Designing a minibinder against a Sulfobacillus GNAT family acetyltransferase

The target was an acetyltransferase (GNAT) family protein from Sulfobacillus.

Target sequence: MAVDAVTFFDRDSRPYLIREATEEDALDIITVIKEVGQEGHFIANEGEYYTLEQQRHILQNRNPAIQLILVALVDNRVIGTLEAIRGTFMKNRHVATMGMVLRPGFRGQGRGTGLINVLEHWARQHEIAKIAISVFETNVSALHFYQRHGFVMEGRRPNQFVIDGKMVAEIFMAKYIGQ

Starting binder sequence: MKRYYTEYRETFRRYQQSLRSDRRFLRRIGGRPRTPRDEEELRSHRVVLDEAFAVMVKYAELAARR

A model of the two together, with the target as the first chain:
Amino acid sequence: MAVDAVTFFDRDSRPYLIREATEEDALDIITVIKEVGQEGHFIANEGEYYTLEQQRHILQNRNPAIQLILVALVDNRVIGTLEAIRGTFMKNRHVATMGMVLRPGFRGQGRGTGLINVLEHWARQHEIAKIAISVFETNVSALHFYQRHGFVMEGRRPNQFVIDGKMVAEIFMAKYIGQ
Amino acid sequence: MKRYYTEYRETFRRYQQSLRSDRRFLRRIGGRPRTPRDEEELRSHRVVLDEAFAVMVKYAELAARR
């Protein structure tokens, strides 16, 4: 079932919209991920993971009960995206793994809250019991953000990435919304 | 004060409270096999969550209008 568009308000009481992505959002999603990846400090993707055609095909053909793709919009412009994918086996279909990015300049204002709330609503609608994410240890603002939203630390994997010539650990976190 | 923004804030708070109540219930039953009573109570929590979410969405939209 598609998730209806939802308005939220940031810390400055300014509205932003959360909705499921459509194929018309493919370029904007790629652009946001590329921009964040080129910063080099927030996600492992270095700028190009999917072609426009690949992203469009995913948006056209995904099973929405398995894969959620959200966009966050300010003034009708995409400023962030969230993806969640549930396990495809009977043993792990209760777990969704997620990732989220916001464009430079659109962070620090609480706009990730809307993305997380819509994700949790979707997860409950689909009998998902656990939402999992990994975060660079150096991404302290993300760690604090997820902790505020009820995620707990599950583990640390040392020396998983090299960022600016330094070994960086991967922090695993999860929010439990069911058994 | 902005029209409907206060109401939106209250509905957001109520939705968050409903989420916490649902988590407390799930922690209480833990990992044990669910009884028919547990399933009925879970359905009841789900209805409350869905209603609270819908109300929040309504007031957010009203608060975003001029």
């Amino acid at each position: 079932m598609a998730v209806d568009a939802v308005t939220f308000f940031d810390r400055d009481s300014r509205p932003y919209l959360i909705r499921e992505a459509t194929e018309e959002d493919a370029l904007d999603i790629i652009t946001v991920i590329k921009e964040v990846g080129q910063e080099g400090h927030f996600i492992a993707n270095e700028g190009e993971y999917y072609t426009l055609e690949q992203q469009r095909h995913i948006l056209q053909n995904r099973n929405p009960a398995i894969q959620l793709i959200l966009v966050a919009l300010v003034d009708n412009r995409v400023i962030g995206t969230l993806e969640a994918i549930r396990g495809t086996f009977m043993k792990n279909r209760h777990v969704a793994t997620m990732g989220m990015v916001l464009r430079p300049g659109f962070r620090g204002q609480g706009r990730g809250t809307g993305l997380i709330n819509v994700l949790e609503h979707w997860a409950r609608q689909h009998e998902i019991a656990k939402i999992a994410i990994s975060v660079f240890e150096t991404n302290v603002s993300a760690l604090h953000f997820y902790q505020r939203h009820g995620f707990v630390m599950e583990g640390r994997r040392p020396n998983q990435f090299v960022i600016d010539g330094k070994m960086v650990a991967e922090i695993f976190m999860a929010k439990y919304i069911g058994q | 004060m902005k029209r409907y923004y206060t109401e939106y804030r209250e509905t957001f708070r109520r939705y968050q409270q409903s989420l916490r109540s649902d988590r407390r219930f799930l922690r209480r039953i833990g990992g044990r096999p669910r009884t028919p009573r547990d399933e009925e109570e879970l359905r009841s929590h789900r209805v409350v969550l869905d209603e609270a979410f819908a109300v929040m969405v309504k007031y957010a939209e009203l608060a975003a209008r001029r």

Nothing was tested in the laboratory, so all structures and effects on binding are a model's predictions.

1. The first round made K2R/L19E in the binder, and the variant ranked far higher than the start. L19, in helix 1, had lain against target E120 and R124. E19 formed a salt bridge with target K175, despite the nearby like charge of E120, and binder Y15 gained hydrogen bonds to E120 and R124. The binder's D22 and R23 lost their salt bridges to that pair. R2, in the N-terminal loop, only grazed target S13. Neither edit was isolated, and both were carried into the new reference.

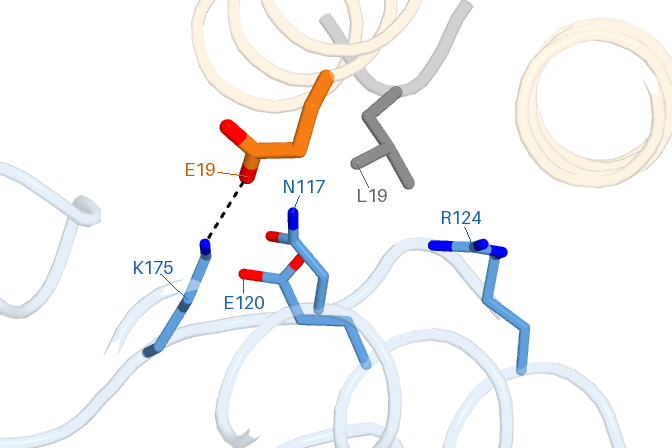
L19E beside target N117, E120, R124 and K175, with the old side chain gray, the new one orange and target residues blue. In every panel, a dashed line is a polar contact in that particular model; some don't hold up in repeat predictions, and the text doesn't count them.

2. D22A/A63Y was far inferior by the score, and the reference stood. In helix 1, D22 had only brushed target G178, while A63 in helix 2 had rested on target F9. The variant could not be placed reliably. Tyrosine may have crowded F9, but either edit could have been responsible.

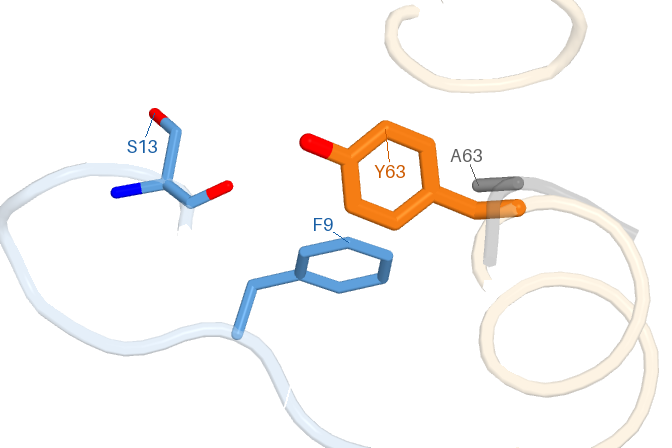
A63Y near target F9 and S13, with the variant laid onto the earlier pose.

3. Y5F/A63E ranked far lower and was dropped. Y5, in helix 1, had packed against target F9 and S13 and hydrogen-bonded to S13. The edits removed its hydroxyl and put a charge where A63 had met the nonpolar ring of F9. Without a dependable pose, the cause remained open.

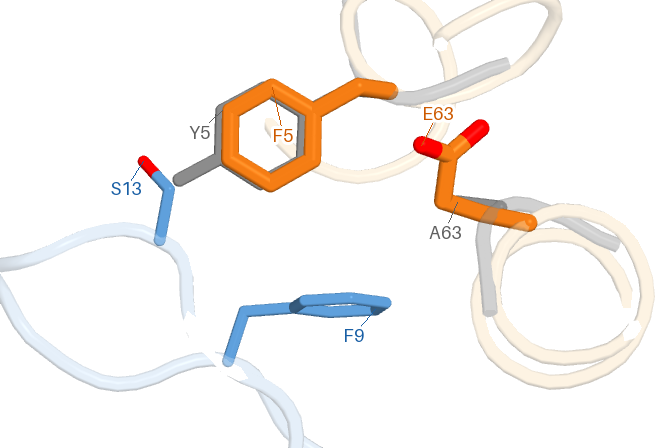
Y5F and A63E with target F9 and S13.

4. Y5L was predicted to strengthen binding and became the reference. Leucine kept the contact with target F9 but let go of S13, which hydrogen-bonded to binder R9 instead. Binder Y8 also settled against target F8. Position 5 evidently needed no hydroxyl, and the smaller side chain may have given its neighbors room.

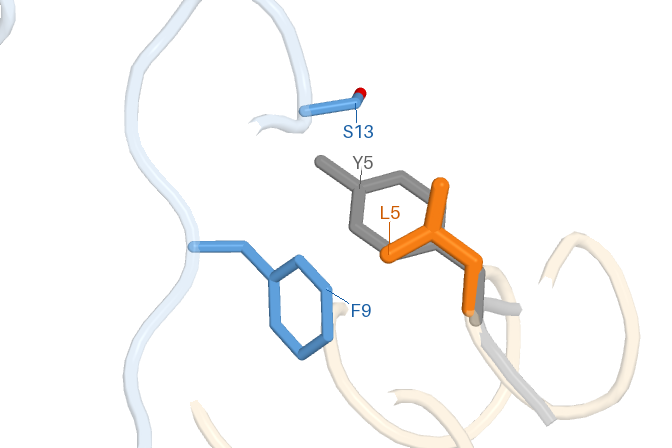
Y5L beside target F9 and S13.

5. Y15K/A60I brought a large predicted loss, leaving the reference unchanged. Y15, in helix 1, had lain against target N117 and R124 and hydrogen-bonded to E120 and R124. A60, in helix 2, had touched target T7. No trustworthy pose emerged. Lysine lacks the ring and might repel R124, while isoleucine might be too large beside T7.

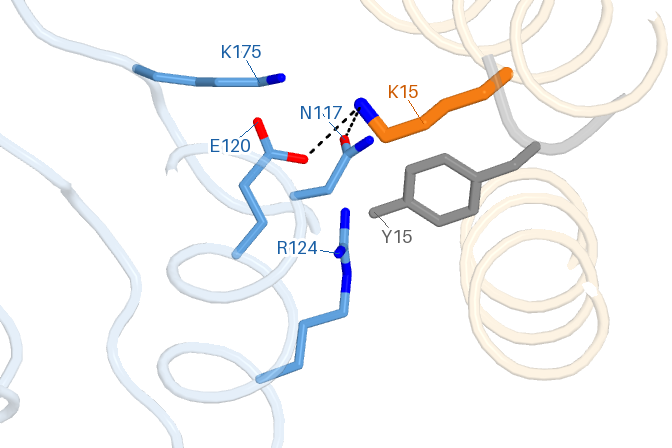
Y15K with target N117, E120, R124 and K175.

6. E61A gave a poorer predicted binder and was not kept. Neither side chain at this helix 2 position made a lasting contact with the target. Some contacts changed elsewhere, with binder F53 leaving target N117, but they did not clearly explain the result.

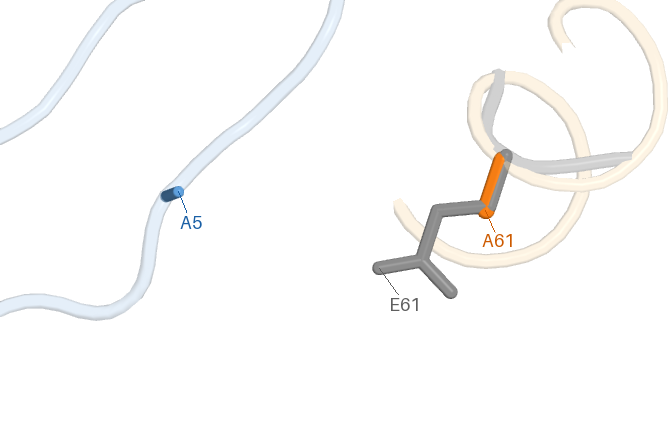
E61A near target A5.

7. F53Y/A60G, both in helix 2, was superior by the score and became the reference. F53 had packed against target N117, V118 and H121, whereas Y53 kept only H121. G60 merely skimmed target T7 and F9. Binder R23 and R46 gained packing on target K175 and R124, respectively, and binder D50 lost its hydrogen bond to Q125. The helix may have seated differently, but neither edit could be credited alone.

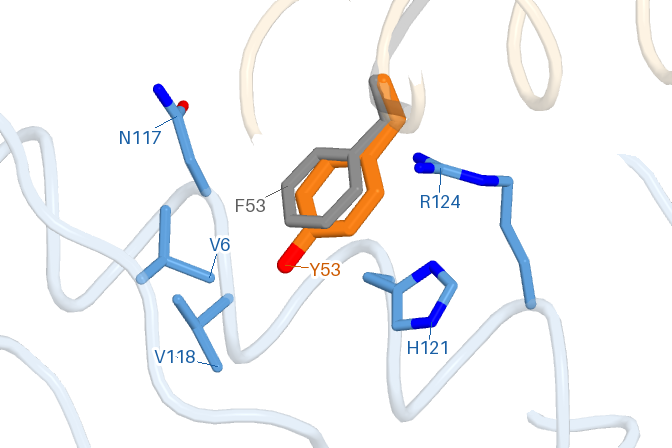
F53Y among target V6, N117, V118, H121 and R124.

8. R66E left the ranking essentially unchanged and was not adopted. Neither arginine nor glutamate at the binder's C-terminus held a steady target contact, which probably explains why charge reversal was tolerated. Binder R2 lost the packing it had by then acquired on target F9 and P15, at no evident cost.

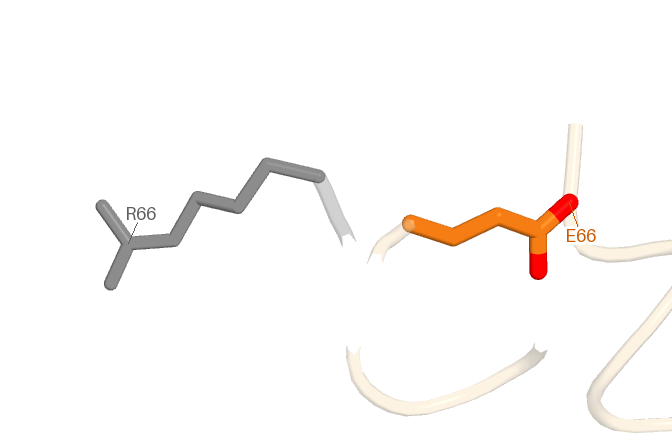
R66E, with no target residue close enough to be drawn.

9. R46F/Y53F ranked lower, so the reference remained. R46, in helix 2, had packed against target R124 and hydrogen-bonded to its backbone despite their like charges. F46 kept only the packing, its ring being unable to donate that bond. F53 regained target V118, while binder D50 traded its salt bridge with R124 for a hydrogen bond to Q125. The weaker polar hold on R124 may have mattered.

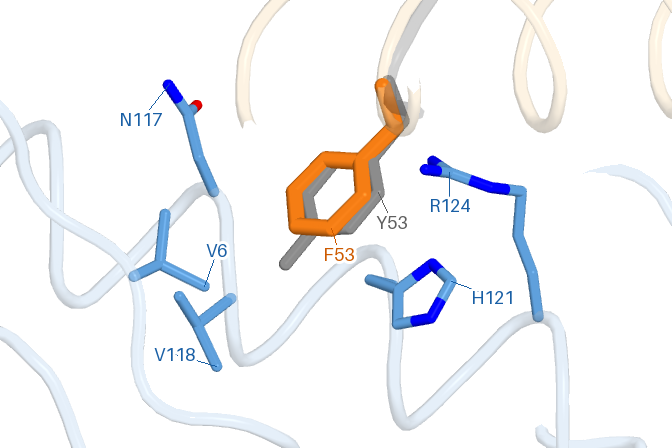
Y53F among target V6, N117, V118, H121 and R124.

10. R2K/R23D was predicted to weaken binding and was set aside. K2 lacked the contacts of R2 with target F9 and P15. In helix 1, R23 had lain against target G150 and K175, whereas D23 formed a salt bridge with R124 and a hydrogen bond to the backbone of G178. The pose shifted, and binder Y8 lost its packing on target F8 and its bond to the F9 backbone, while binder F12 left T113. The new polar contacts apparently did not compensate.

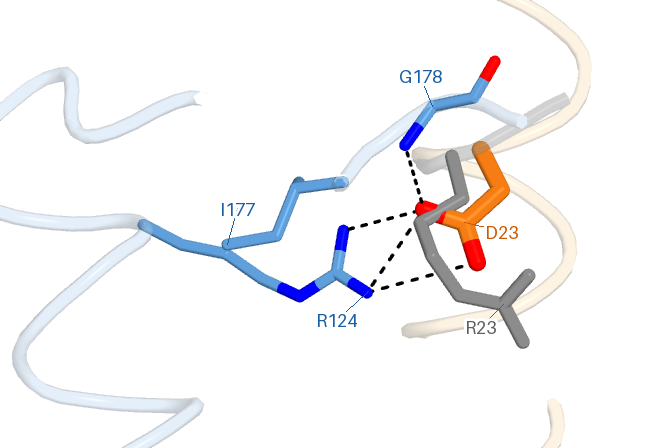
R23D with target R124, I177 and G178, the old binder laid onto the new pose.

11. L5Y/V57F was far inferior by the score and was discarded. Y5 recovered its hydrogen bond to target S13, and binder R9 lost its own, reversing the exchange of round 4. In helix 2, F57 kept valine's contact with target V6 and also reached D4. Round 4 suggested that tyrosine caused part of the loss, and the bulk of F57 may have added to it.

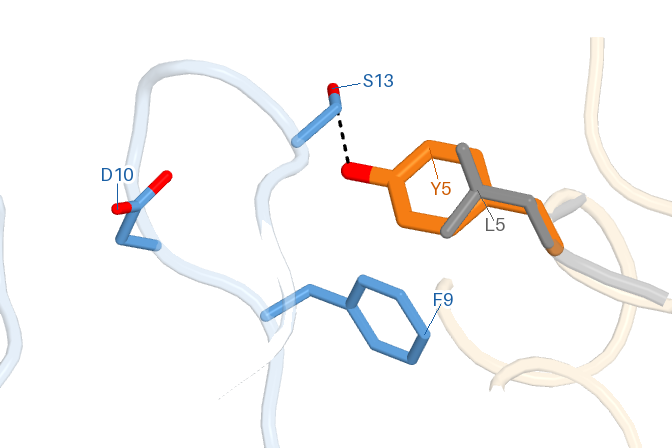
L5Y beside target F9, D10 and S13.

12. E19N/R46L produced a much poorer predicted binder, and the reference was retained. Neutral asparagine could not reproduce the salt bridge from E19 to target K175, nor could leucine replace the bond from R46 to the backbone of target R124. The pose was too uncertain to show which mattered more.

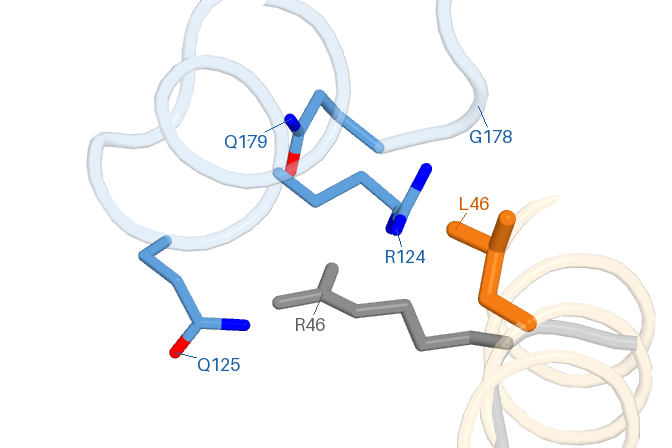
R46L near target R124, Q125, G178 and Q179, with the variant laid onto the earlier pose.

13. D22R scored about level with the reference and was not carried forward. Where aspartate had scarcely reached target G178, the longer arginine hydrogen-bonded to the backbone of I177 and Q179. Binder Y15, however, lost its bond to target E120, and binder R23 left G150. These changes may have cancelled out.

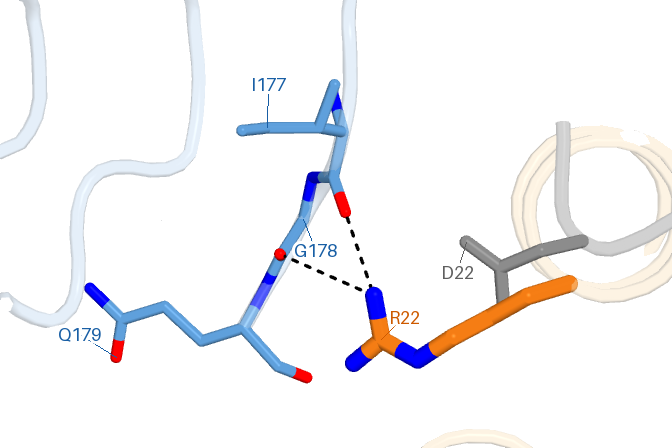
D22R beside target I177, G178 and Q179.

14. R46F alone ranked far lower and was rejected. No reliable pose was found, but this single edit showed that replacing the arginine was enough to cause a large predicted loss, plausibly through the missing bond to the backbone of target R124. Why the loss was milder alongside Y53F in round 9 was unclear.

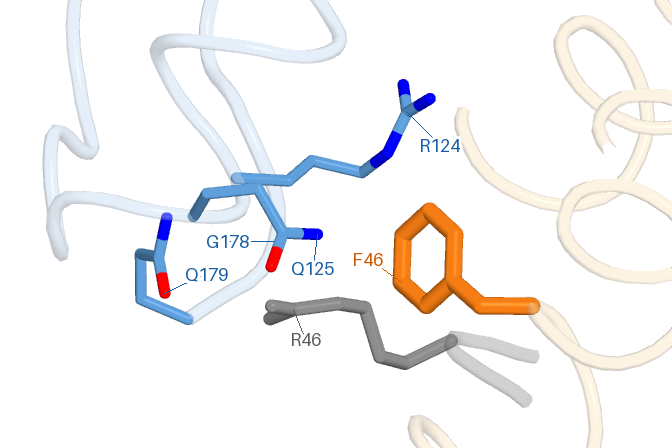
R46F near target R124, Q125, G178 and Q179, with the variant laid onto the earlier pose.

15. Q16L/R46L was predicted to weaken binding greatly, and the reference stayed. Q16, in helix 1, had made only glancing contact with target T113 and N117, whereas R46 had been closely engaged with target R124. The variant had no well-defined placement. Rounds 9, 12 and 14 made R46L the likelier cause, although Q16L was never tested alone.

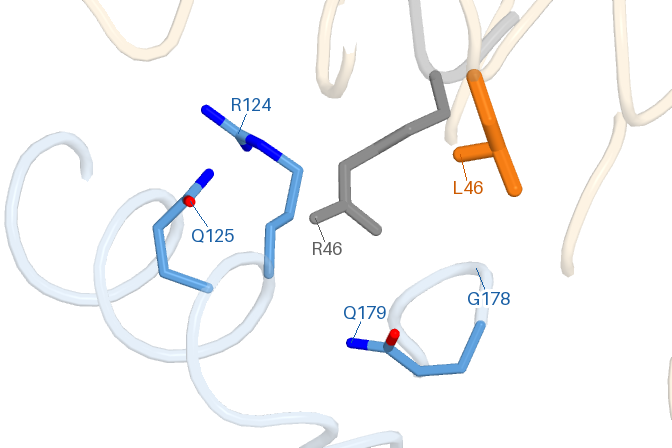
R46L with target R124, Q125, G178 and Q179, the variant superimposed on the earlier pose.

16. F12K/D50H was a predicted loss and was not kept. In helix 1, F12 had packed against target F8 and T113, but K12 only grazed F9 and T113. In helix 2, H50 gave up aspartate's salt bridge to target R124 for faint contacts with H121, R124 and Q125. Binder R46 also left R124 for the backbone of I177. Both the lost ring and the lost charge pair could have contributed.

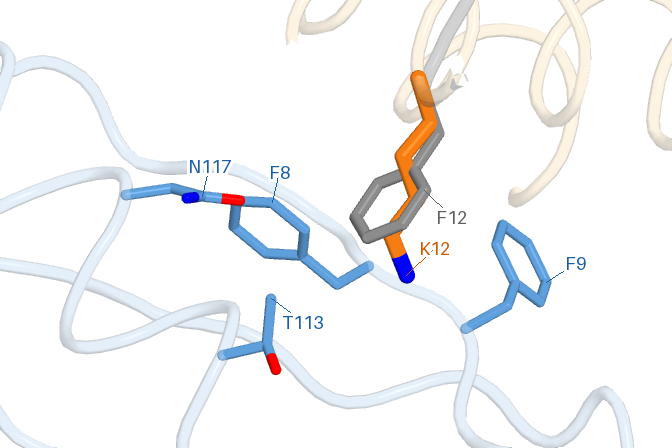
F12K near target F8, F9, T113 and N117.

17. L26H/V57L ranked lower and was dropped. L26, in helix 1, had covered target I177 and G178, while the more polar histidine kept only G178. Like F57 earlier, L57 touched target D4 as well as V6. Binder R46 again moved its hydrogen bond from the backbone of target R124 to that of I177. The two edits' effects could not be separated.

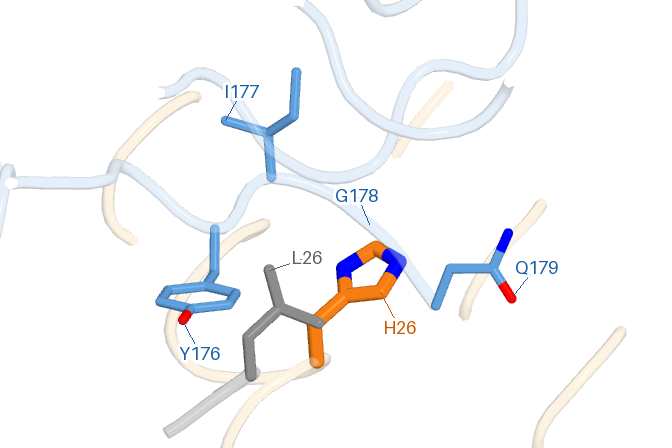
L26H beside target Y176, I177, G178 and Q179.

The best design overall was the reference from round 7. It carried K2R/Y5L/L19E/F53Y/A60G, had a confidently modelled interface and ranked far above the start.

Final binder sequence: MRRYLTEYRETFRRYQQSERSDRRFLRRIGGRPRTPRDEEELRSHRVVLDEAYAVMVKYGELAARR

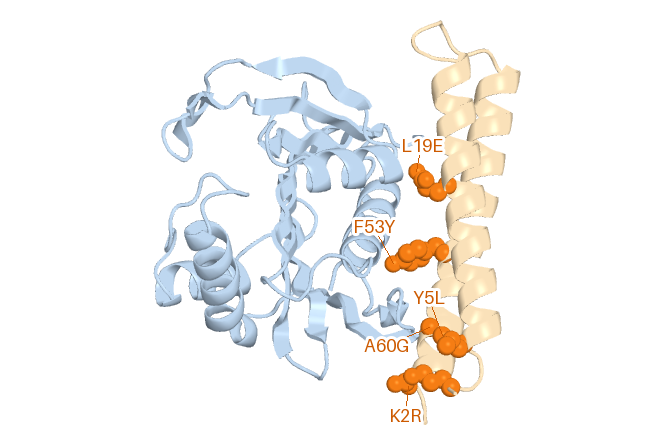
The whole final complex, with the target pale blue, the binder pale orange and side chains that differ from the start shown as orange spheres.

The predictions favored nonpolar cover for the target strand from V6 to F9, supplied by binder L5, Y8, F12, M56, V57, A63 and A64. Leucine was preferred to tyrosine at binder position 5, leaving target S13 to binder R9. Small or moderate side chains appeared to suit binder positions 57, 60 and 63, although larger ones were tried only alongside other edits.

Around target R124, the predictions favored a mixture of packing and polar bonds, with tyrosine at binder position 15, arginine at 46, a nonpolar residue at 49 and aspartate at 50. The evidence was firmest for R46, since every variant replacing it with a hydrophobic residue ranked lower. Nearby, the best design placed an aromatic ring at binder position 53 against target H121, E19 and R23 against target K175, and L26 against target I177 and G178.

Binder positions 22 and 66 tolerated charge reversal, whereas E61 was worth keeping despite its lack of steady contact. The predictions argued against removing R46 and, less firmly, against lysine in place of the rings at binder positions 12 and 15 or added bulk facing the target strand.